The target is a WYL domain-containing protein from Sphingomonadales.

Target sequence: MLFENDNGAETALREGIARKRCVSAVYNKRTVIVAPHQMFERHGDLFVRGVTVEIDGQKPREAKMGTFKLAGLKDVEITRKLFRPQADLLAAAEPHAADNVLTAVS

Starting nanobody, numbered sequentially along the chain: QVQLVESGGGLVQAGDSLTLSCAASGRTDDIIRMGWFRQHPGKEREFVASIVWVSGRTYYADSVKGRFTISRDDVKNMVYLQMNSLKPEDTAVYYCAARALGRPPHLPGNVDYWGQGTQVTVSS

Predicted complex (target, then binder):
């Protein structure tokens, strides 16, 4: 039984960035909870830089800033879980010259 | 562990209004989306309306757009379905539904918790 929804990954991620709320998604057939920090375009594709806080209900050993292609994320939903931006991890993620940043945590 | 309890169902006449309520309890901070489904006699449950908890964004089945309004009270962990201009075709058992974190991996868009249902009967 499915909720009928507009599964707009871009909308949920933009809201997550703006509100500093984690999103849930299916990525590589696993359920992830991600703290989205920055959305950018590279060569016509949308990406989000974010810290994965859970994978299939388990917390990763280390906090890492990952890069997720939006097209590879399914069932993206904003959650109530707040996060504090990890500016050092974002800064260390070295942008490509081709990256066009659309929005980021302030 | 989230529990959902519906109330407000009953017998009304065509053209009347009715408000359904759903109280959520337990691990309510895990709730990310709530909504309503309904089941007509002899048929499968069908989507009626949903609300994304954080944003308040709402979605409706085409058959109820303009007549039904979903809302929430995040302090009380309540969800409401205001049903206006009721028709005999709206006769069904209405179920509160929730999607929440903290469950094993599930299919996209799945409902994680259901209420017991409340009967709405609309007579001519």
């Amino acid at each position: 039984m499915l909720f009928e929804n507009d599964n707009g990954a871009e909308t949920a991620l933009r809201e997550g960035i703006a509100r500093k709320r984690c999103v849930s998604a299916v990525y590589n057939k696993r359920t992830v909870i991600v703290a989205p920090h920055q959305m950018f375009e590279r060569h016509g594709d949308l990406f989000v830089r974010g810290v994965t806080v859970e994978i299939d209900g388990q917390k990763p050993r280390e906090a890492k800033m990952g890069t997720f292609k939006l097209a590879g994320l399914k069932d993206v939903e904003i959650t109530r879980k707040l996060f504090r931006p990890q500016a050092d991890l974002l800064a260390a993620a070295e942008p490509h010259a081709a990256d066009n940043v659309l929005t980021a945590v302030s | 562990q989230v529990q959902l309890v519906e109330s407000g169902g009953g017998l009304v006449q065509a053209g009347d209004s009715l408000t359904l309520s759903c109280a959520a309890s337990g691990r309510t901070d895990d709730i990310i989306r709530m909504g309503w489904f309904r089941q007509h006699p002899g048929k499968e449950r069908e989507f009626v309306a949903s609300i994304v908890w954080v944003s308040g964004r709402t979605y409706y089945a085409d058959s109820v757009k303009g007549r039904f309004t979903i809302s929430r009270d995040d302090v009380k962990n309540m969800v409401y379905l205001q049903m206006n201009s009721l028709k005999p075709e709206d006769t069904a058992v209405y179920y509160c539904a929730a999607r929440a974190l903290g469950r094993p991996p599930h299919l996209p868009g799945n409902v994680d918790y259901w209420g017991q249902g409340t009967q709405v009967t609309v007579s001519s």

Every structure and binding outcome described here was computed rather than measured.

## Variant 1: N110R

With N110R in CDR3, the nanobody was predicted to bind about as tightly as the starting design, which remained the template. Asn110 only grazed the target's Met1, Leu2 and Phe3, and the longer, charged arginine did no more.

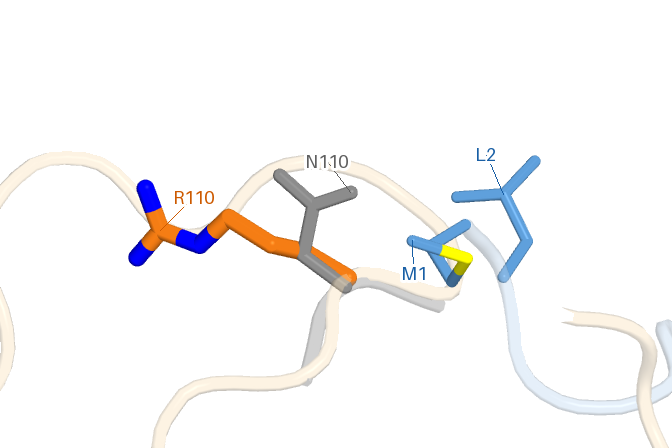
N110R beside the target's Met1 and Leu2, with the old side chain gray, the new one orange and target residues blue. In every panel, a dashed line is a polar contact in that particular model; only those that persist from model to model count as bonds in the text.

## Variant 2: I31E and P108Y

Following I31E in CDR1 and P108Y in CDR3, predicted binding was weaker, and both swaps were dropped. Glu31 made a backbone hydrogen bond to the target's Arg80, which Ile31 had only brushed. Tyr108 traded proline's contact with the target's Asp75 for a main-chain bond to Met1. These new bonds do not explain the decline, and neither swap can be blamed alone.

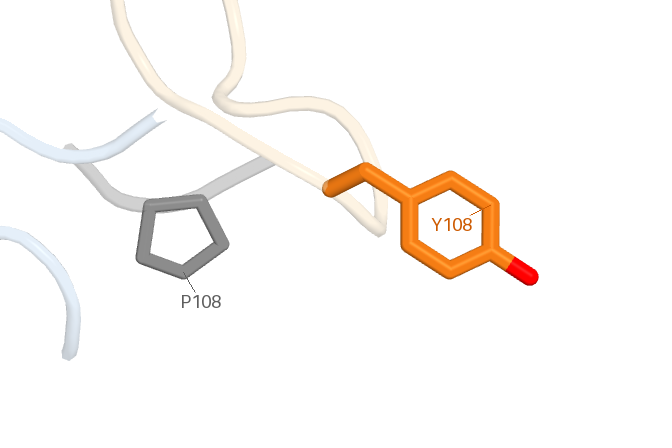
P108Y, with the old binder laid onto the new pose and no target residue close enough to draw.

## Variant 3: R99G

Carrying R99G in CDR3, the binder was severely impaired in predicted binding, so arginine stayed. Arg99 had rested against the target's Phe3 while forming salt bridges with Asp75 and Glu77. With glycine, the binder could not be placed reliably. Arginine's long stem and charged tip probably served the aromatic ring and the acids at once.

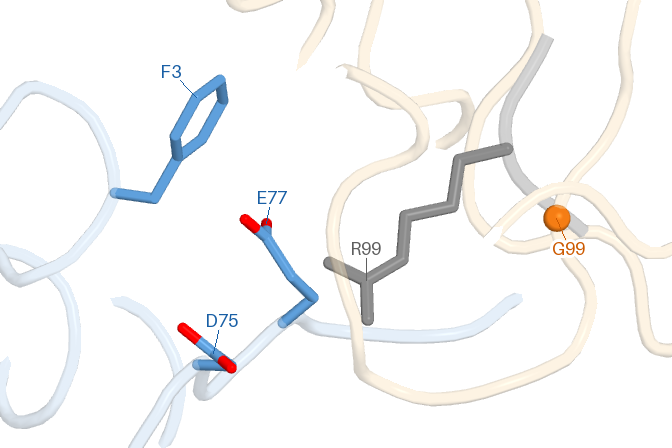
R99G with the target's Phe3, Asp75 and Glu77.

## Variant 4: V52I

I'd call V52I in CDR2 neutral for predicted binding, and the template stood. Valine and the slightly larger isoleucine both just skimmed the target's Ile78. A new contact between the binder's Val111 and the target's Met1 brought no evident benefit.

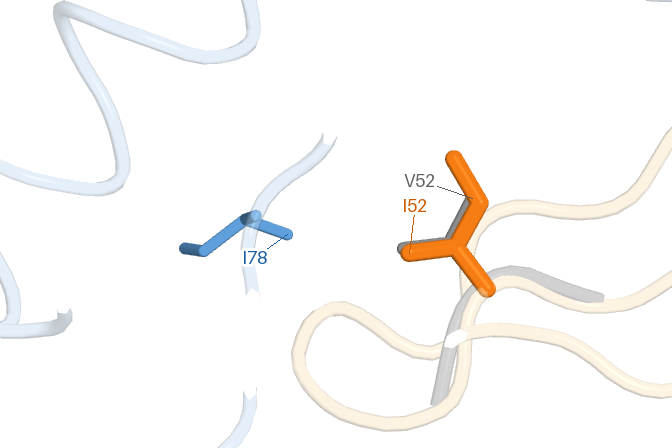
V52I near the target's Ile78.

## Variant 5: R33K and A97L

Carrying R33K in CDR1 and A97L in CDR3, the binder was predicted to be stronger and became the template. Lys33 kept arginine's contact with the target's Phe3 and salt bridge to Glu77, while exchanging a contact with Asn5 for a bridge to Asp6. Leu97, like alanine, met Phe3, plausibly covering more of the ring. The pose also shifted, and the binder's Asn110 gained a hydrogen bond to the target's Ser24. The credit belongs to the pair.

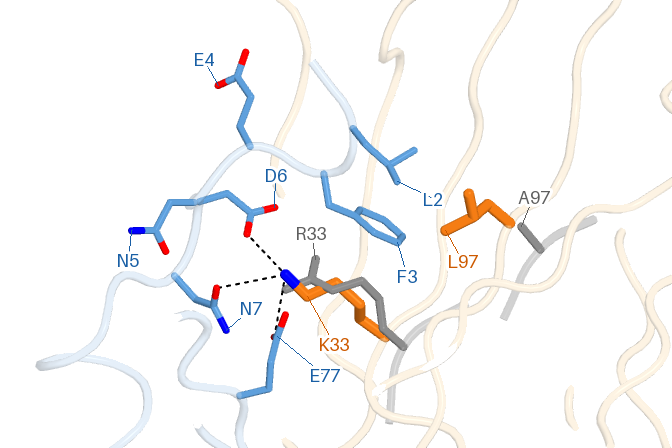
R33K and A97L with the target's Leu2 through Asn7 and Glu77.

## Variant 6: D29N and G35S

The CDR1 double mutant D29N and G35S showed diminished predicted binding and was set aside. Neutral Asn29 lost aspartate's salt bridge to the target's Arg80, and Ser35 did not keep glycine's faint contact with Phe3. The binder's Lys33 and Ser50 also slipped off Phe3, so either site could have been responsible.

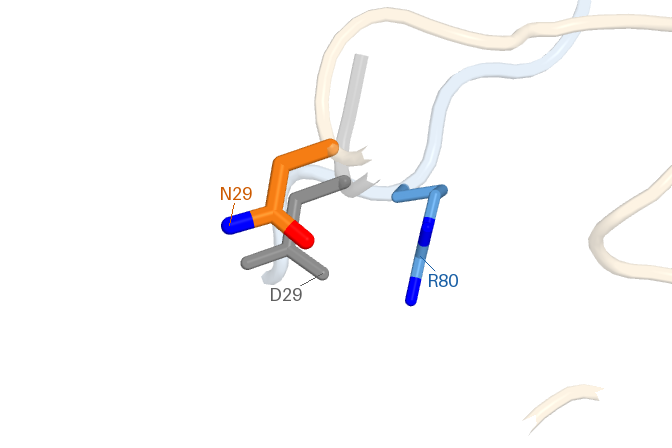
D29N beside the target's Arg80.

## Variant 7: I32T and L97D

With I32T in CDR1 and L97D in CDR3, the binder was predicted to be far looser than the template, which was retained. Ile32 had leaned on the target's Glu77, and Leu97 on Phe3, but the variant yielded no trustworthy pose. A carboxylate against a phenyl ring is a likely culprit, although the smaller, more polar threonine may have contributed.

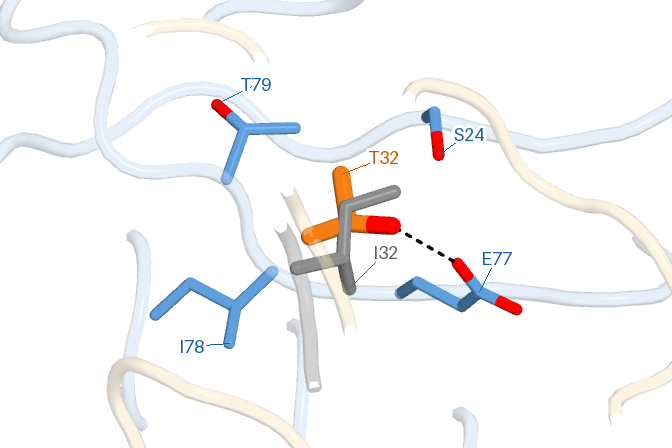
I32T with the target's Ser24, Glu77, Ile78 and Thr79.

## Variant 8: W53Q and L97K

Following W53Q in CDR2 and L97K in CDR3, modelled binding weakened, and neither swap was kept. Gln53 still touched the target's Arg80 and Lys97 still touched Phe3, but both replaced hydrophobic side chains with polar ones that probably fitted less well. The binder's Thr28 and Asp29 also lost their bonds to Arg80, although Ile31 gained one.

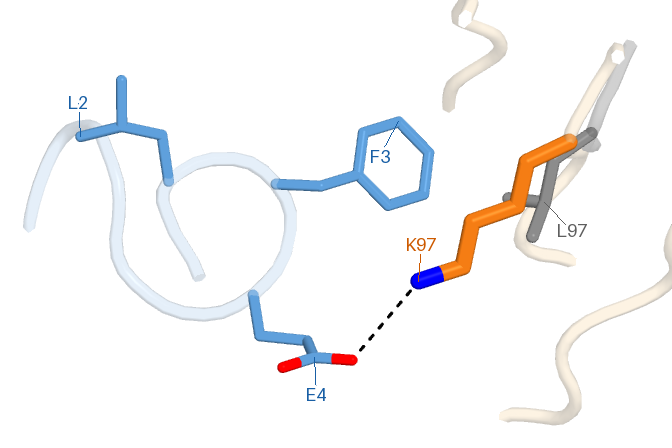
L97K with the target's Leu2, Phe3 and Glu4.

## Variant 9: L101R

Carrying L101R in CDR3, the binder was impaired in predicted binding, so the template was unchanged. Leu101 had lightly touched the target's Ser24, Ile33 and Thr79. Arginine settled against Thr79 and reached Glu54 for a salt bridge. That sounds favorable, but a long, charged side chain may have suited this uncharged patch poorly.

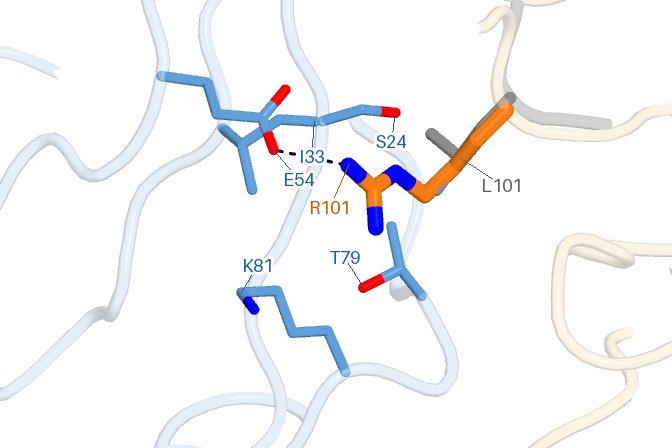
L101R with the target's Ser24, Ile33, Glu54, Thr79 and Lys81.

## Variant 10: K33L and Y59S

I'd call K33L in CDR1 with Y59S in CDR2 a loser for predicted binding, and the pair was discarded. Leu33 still met the target's Phe3 but could not replace lysine's salt bridges to Asp6 and Glu77. Ser59 gave up tyrosine's contacts with the target's Asp6 and Asn7, merely brushing Asn5. The missing charge plausibly mattered, though the swaps were not separated.

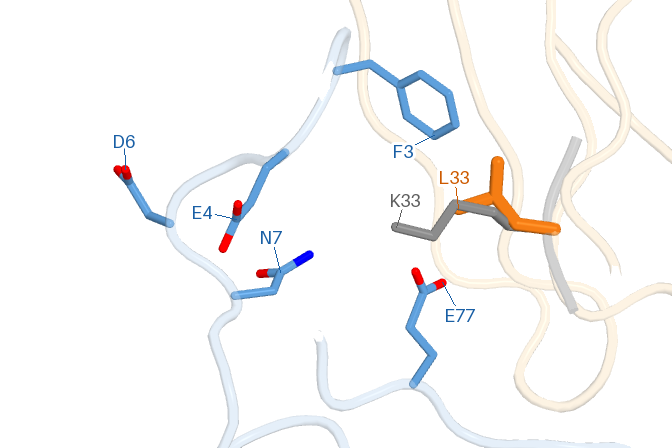
K33L with the target's Phe3, Glu4, Asp6, Asn7 and Glu77.

## Variant 11: P108I

Carrying P108I in CDR3, the binder was predicted to be no different from the template, and proline stayed. Both residues lay against the target's Asp56, suggesting that either modest nonpolar side chain would serve.

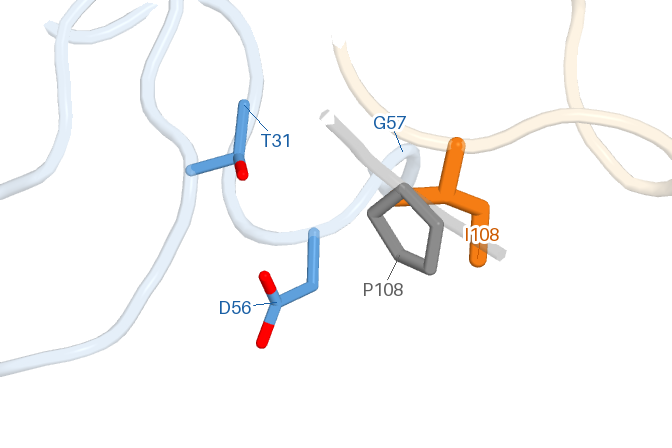
P108I with the target's Thr31, Asp56 and Gly57.

## Variant 12: Y59R

The CDR2 mutant Y59R preserved predicted binding and was not adopted. Tyr59 had contacted the target's Asp6 and Asn7, whereas arginine concentrated on Asp6 and added a salt bridge. Elsewhere, the binder's Asp29 lost its bridge to the target's Arg80, so gains and losses may have cancelled.

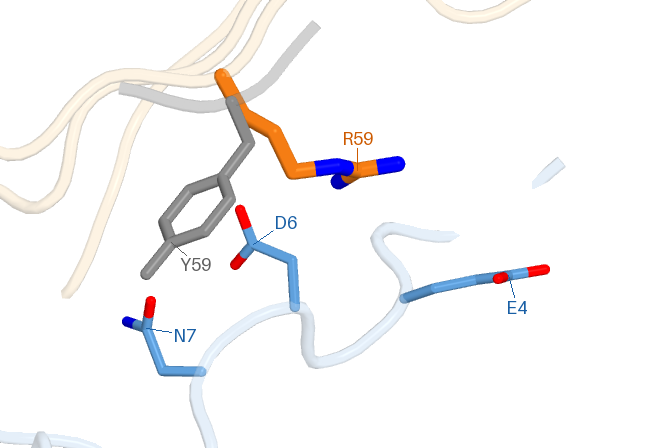
Y59R with the target's Glu4, Asp6 and Asn7.

## Variant 13: L101P

With L101P in CDR3, the binder was predicted to be tighter and became the template. Proline nestled against the target's Ser24, Ile33 and Thr79, where leucine had made only glancing contact. Its compact ring probably fitted these strand residues better than leucine or arginine, and may have steadied the loop. The binder's Asp29 also exchanged its salt bridge to the target's Arg80 for main-chain bonds to Arg80 and Lys81.

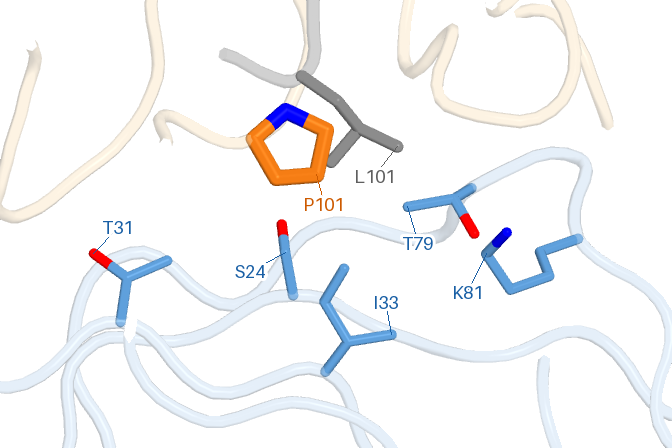
L101P with the target's Ser24, Thr31, Ile33, Thr79 and Lys81.

## Variant 14: S55V

Following S55V in CDR2, modelled binding strengthened, and the swap joined the template. Serine had scarcely reached the target's helical Glu15 and Arg19, while valine sat against both. These charged residues have hydrocarbon stems, which likely offered valine a nonpolar surface. The binder's Arg99 also picked up a salt bridge to the target's Glu77.

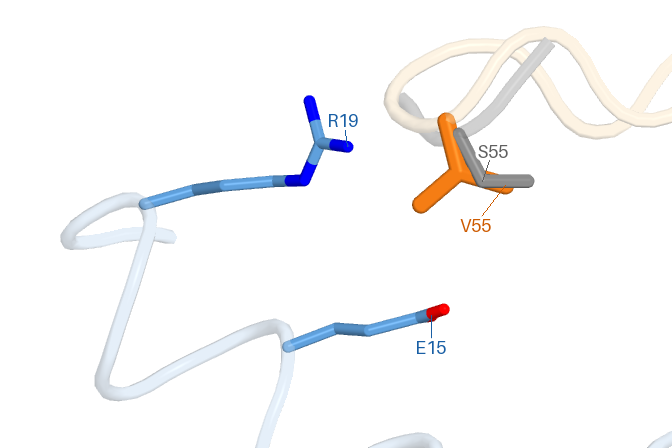
S55V with the target's Glu15 and Arg19.

## Variant 15: V54W

Carrying V54W in CDR2, the binder was greatly impaired in predicted binding, and valine stayed. Val54 had touched the target's Arg21, Ile78 and Arg80. Tryptophan kept both arginines but met Thr79 instead of Ile78, and the binder's Thr28 and Asp29 lost their backbone bonds to Arg80. The bulky ring probably pushed CDR1 out of place.

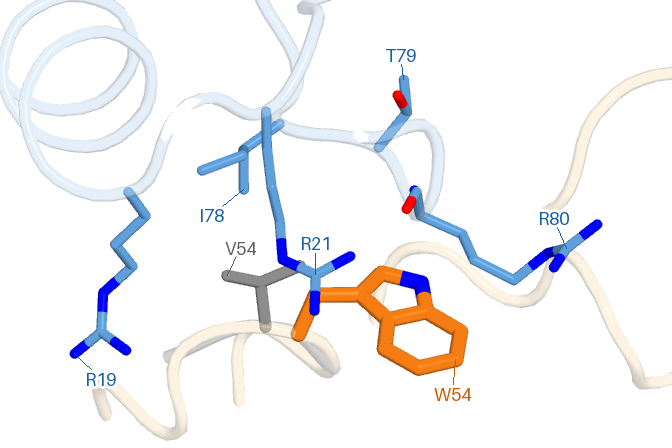
V54W with the target's Arg19, Arg21, Ile78, Thr79 and Arg80.

## Variant 16: W53D

I'd call W53D in CDR2 a heavy loser for predicted binding, and it was dropped. Asp53 kept tryptophan's contact with the target's Arg80 and added a salt bridge, but the binder's Asp29 and framework Asp74 lost their bonds to that arginine. As the glutamine variant also hinted, a broad aromatic face may hold Arg80 in position for its other partners.

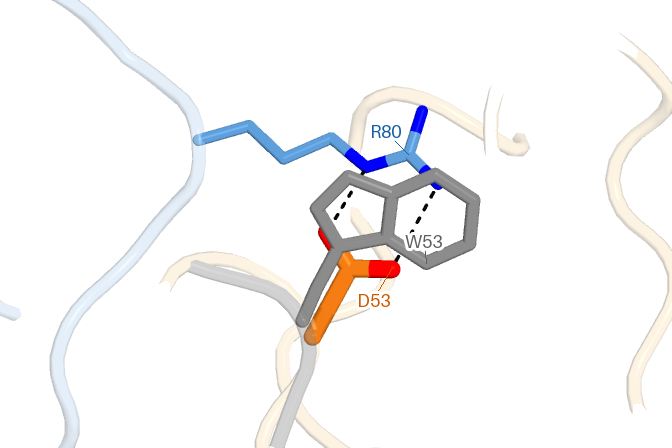
W53D beside the target's Arg80.

## What the target wants

The best design carried R33K, S55V, A97L and L101P. It had a confidently modelled interface and was predicted to bind far better than the start.

Final sequence: QVQLVESGGGLVQAGDSLTLSCAASGRTDDIIKMGWFRQHPGKEREFVASIVWVVGRTYYADSVKGRFTISRDDVKNMVYLQMNSLKPEDTAVYYCLARAPGRPPHLPGNVDYWGQGTQVTVSS

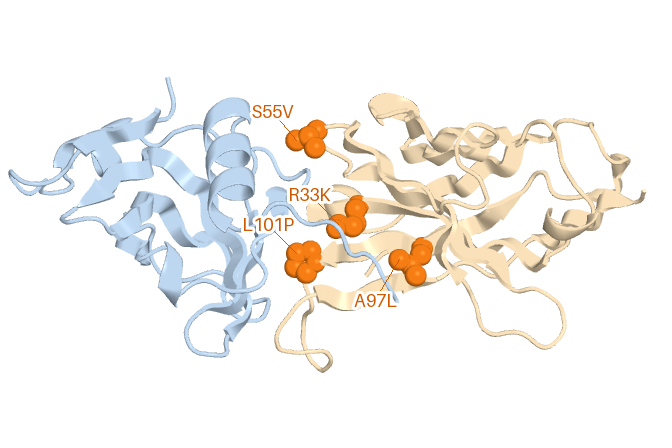
The final complex, with the target pale blue, the binder pale orange and side chains that differ from the start as orange spheres.

Around the target's Phe3 and Glu77, the predictions favor a nonpolar residue at binder position 97 and long, positive side chains at 33 and 99. Arg99 has the clearest support, since it was changed alone.

At the target's Arg80, they favor the binder's Trp53 and a compact Val54, leaving CDR1 and framework Asp74 free to make their bonds. Small nonpolar residues suit the nearby surfaces, with proline at binder position 101 against the target's Ser24 and Ile33, and valine at 55 against Glu15 and Arg19. Binder positions 52, 59, 108 and 110 each tolerated a single swap without gain.

The predictions argue against stripping binder position 99, adding bulk at 54 and, less directly, placing charge at 97. They also discourage giving up a good fit for a salt bridge: Asp53 and Arg101 each made one, and both were predicted to weaken binding.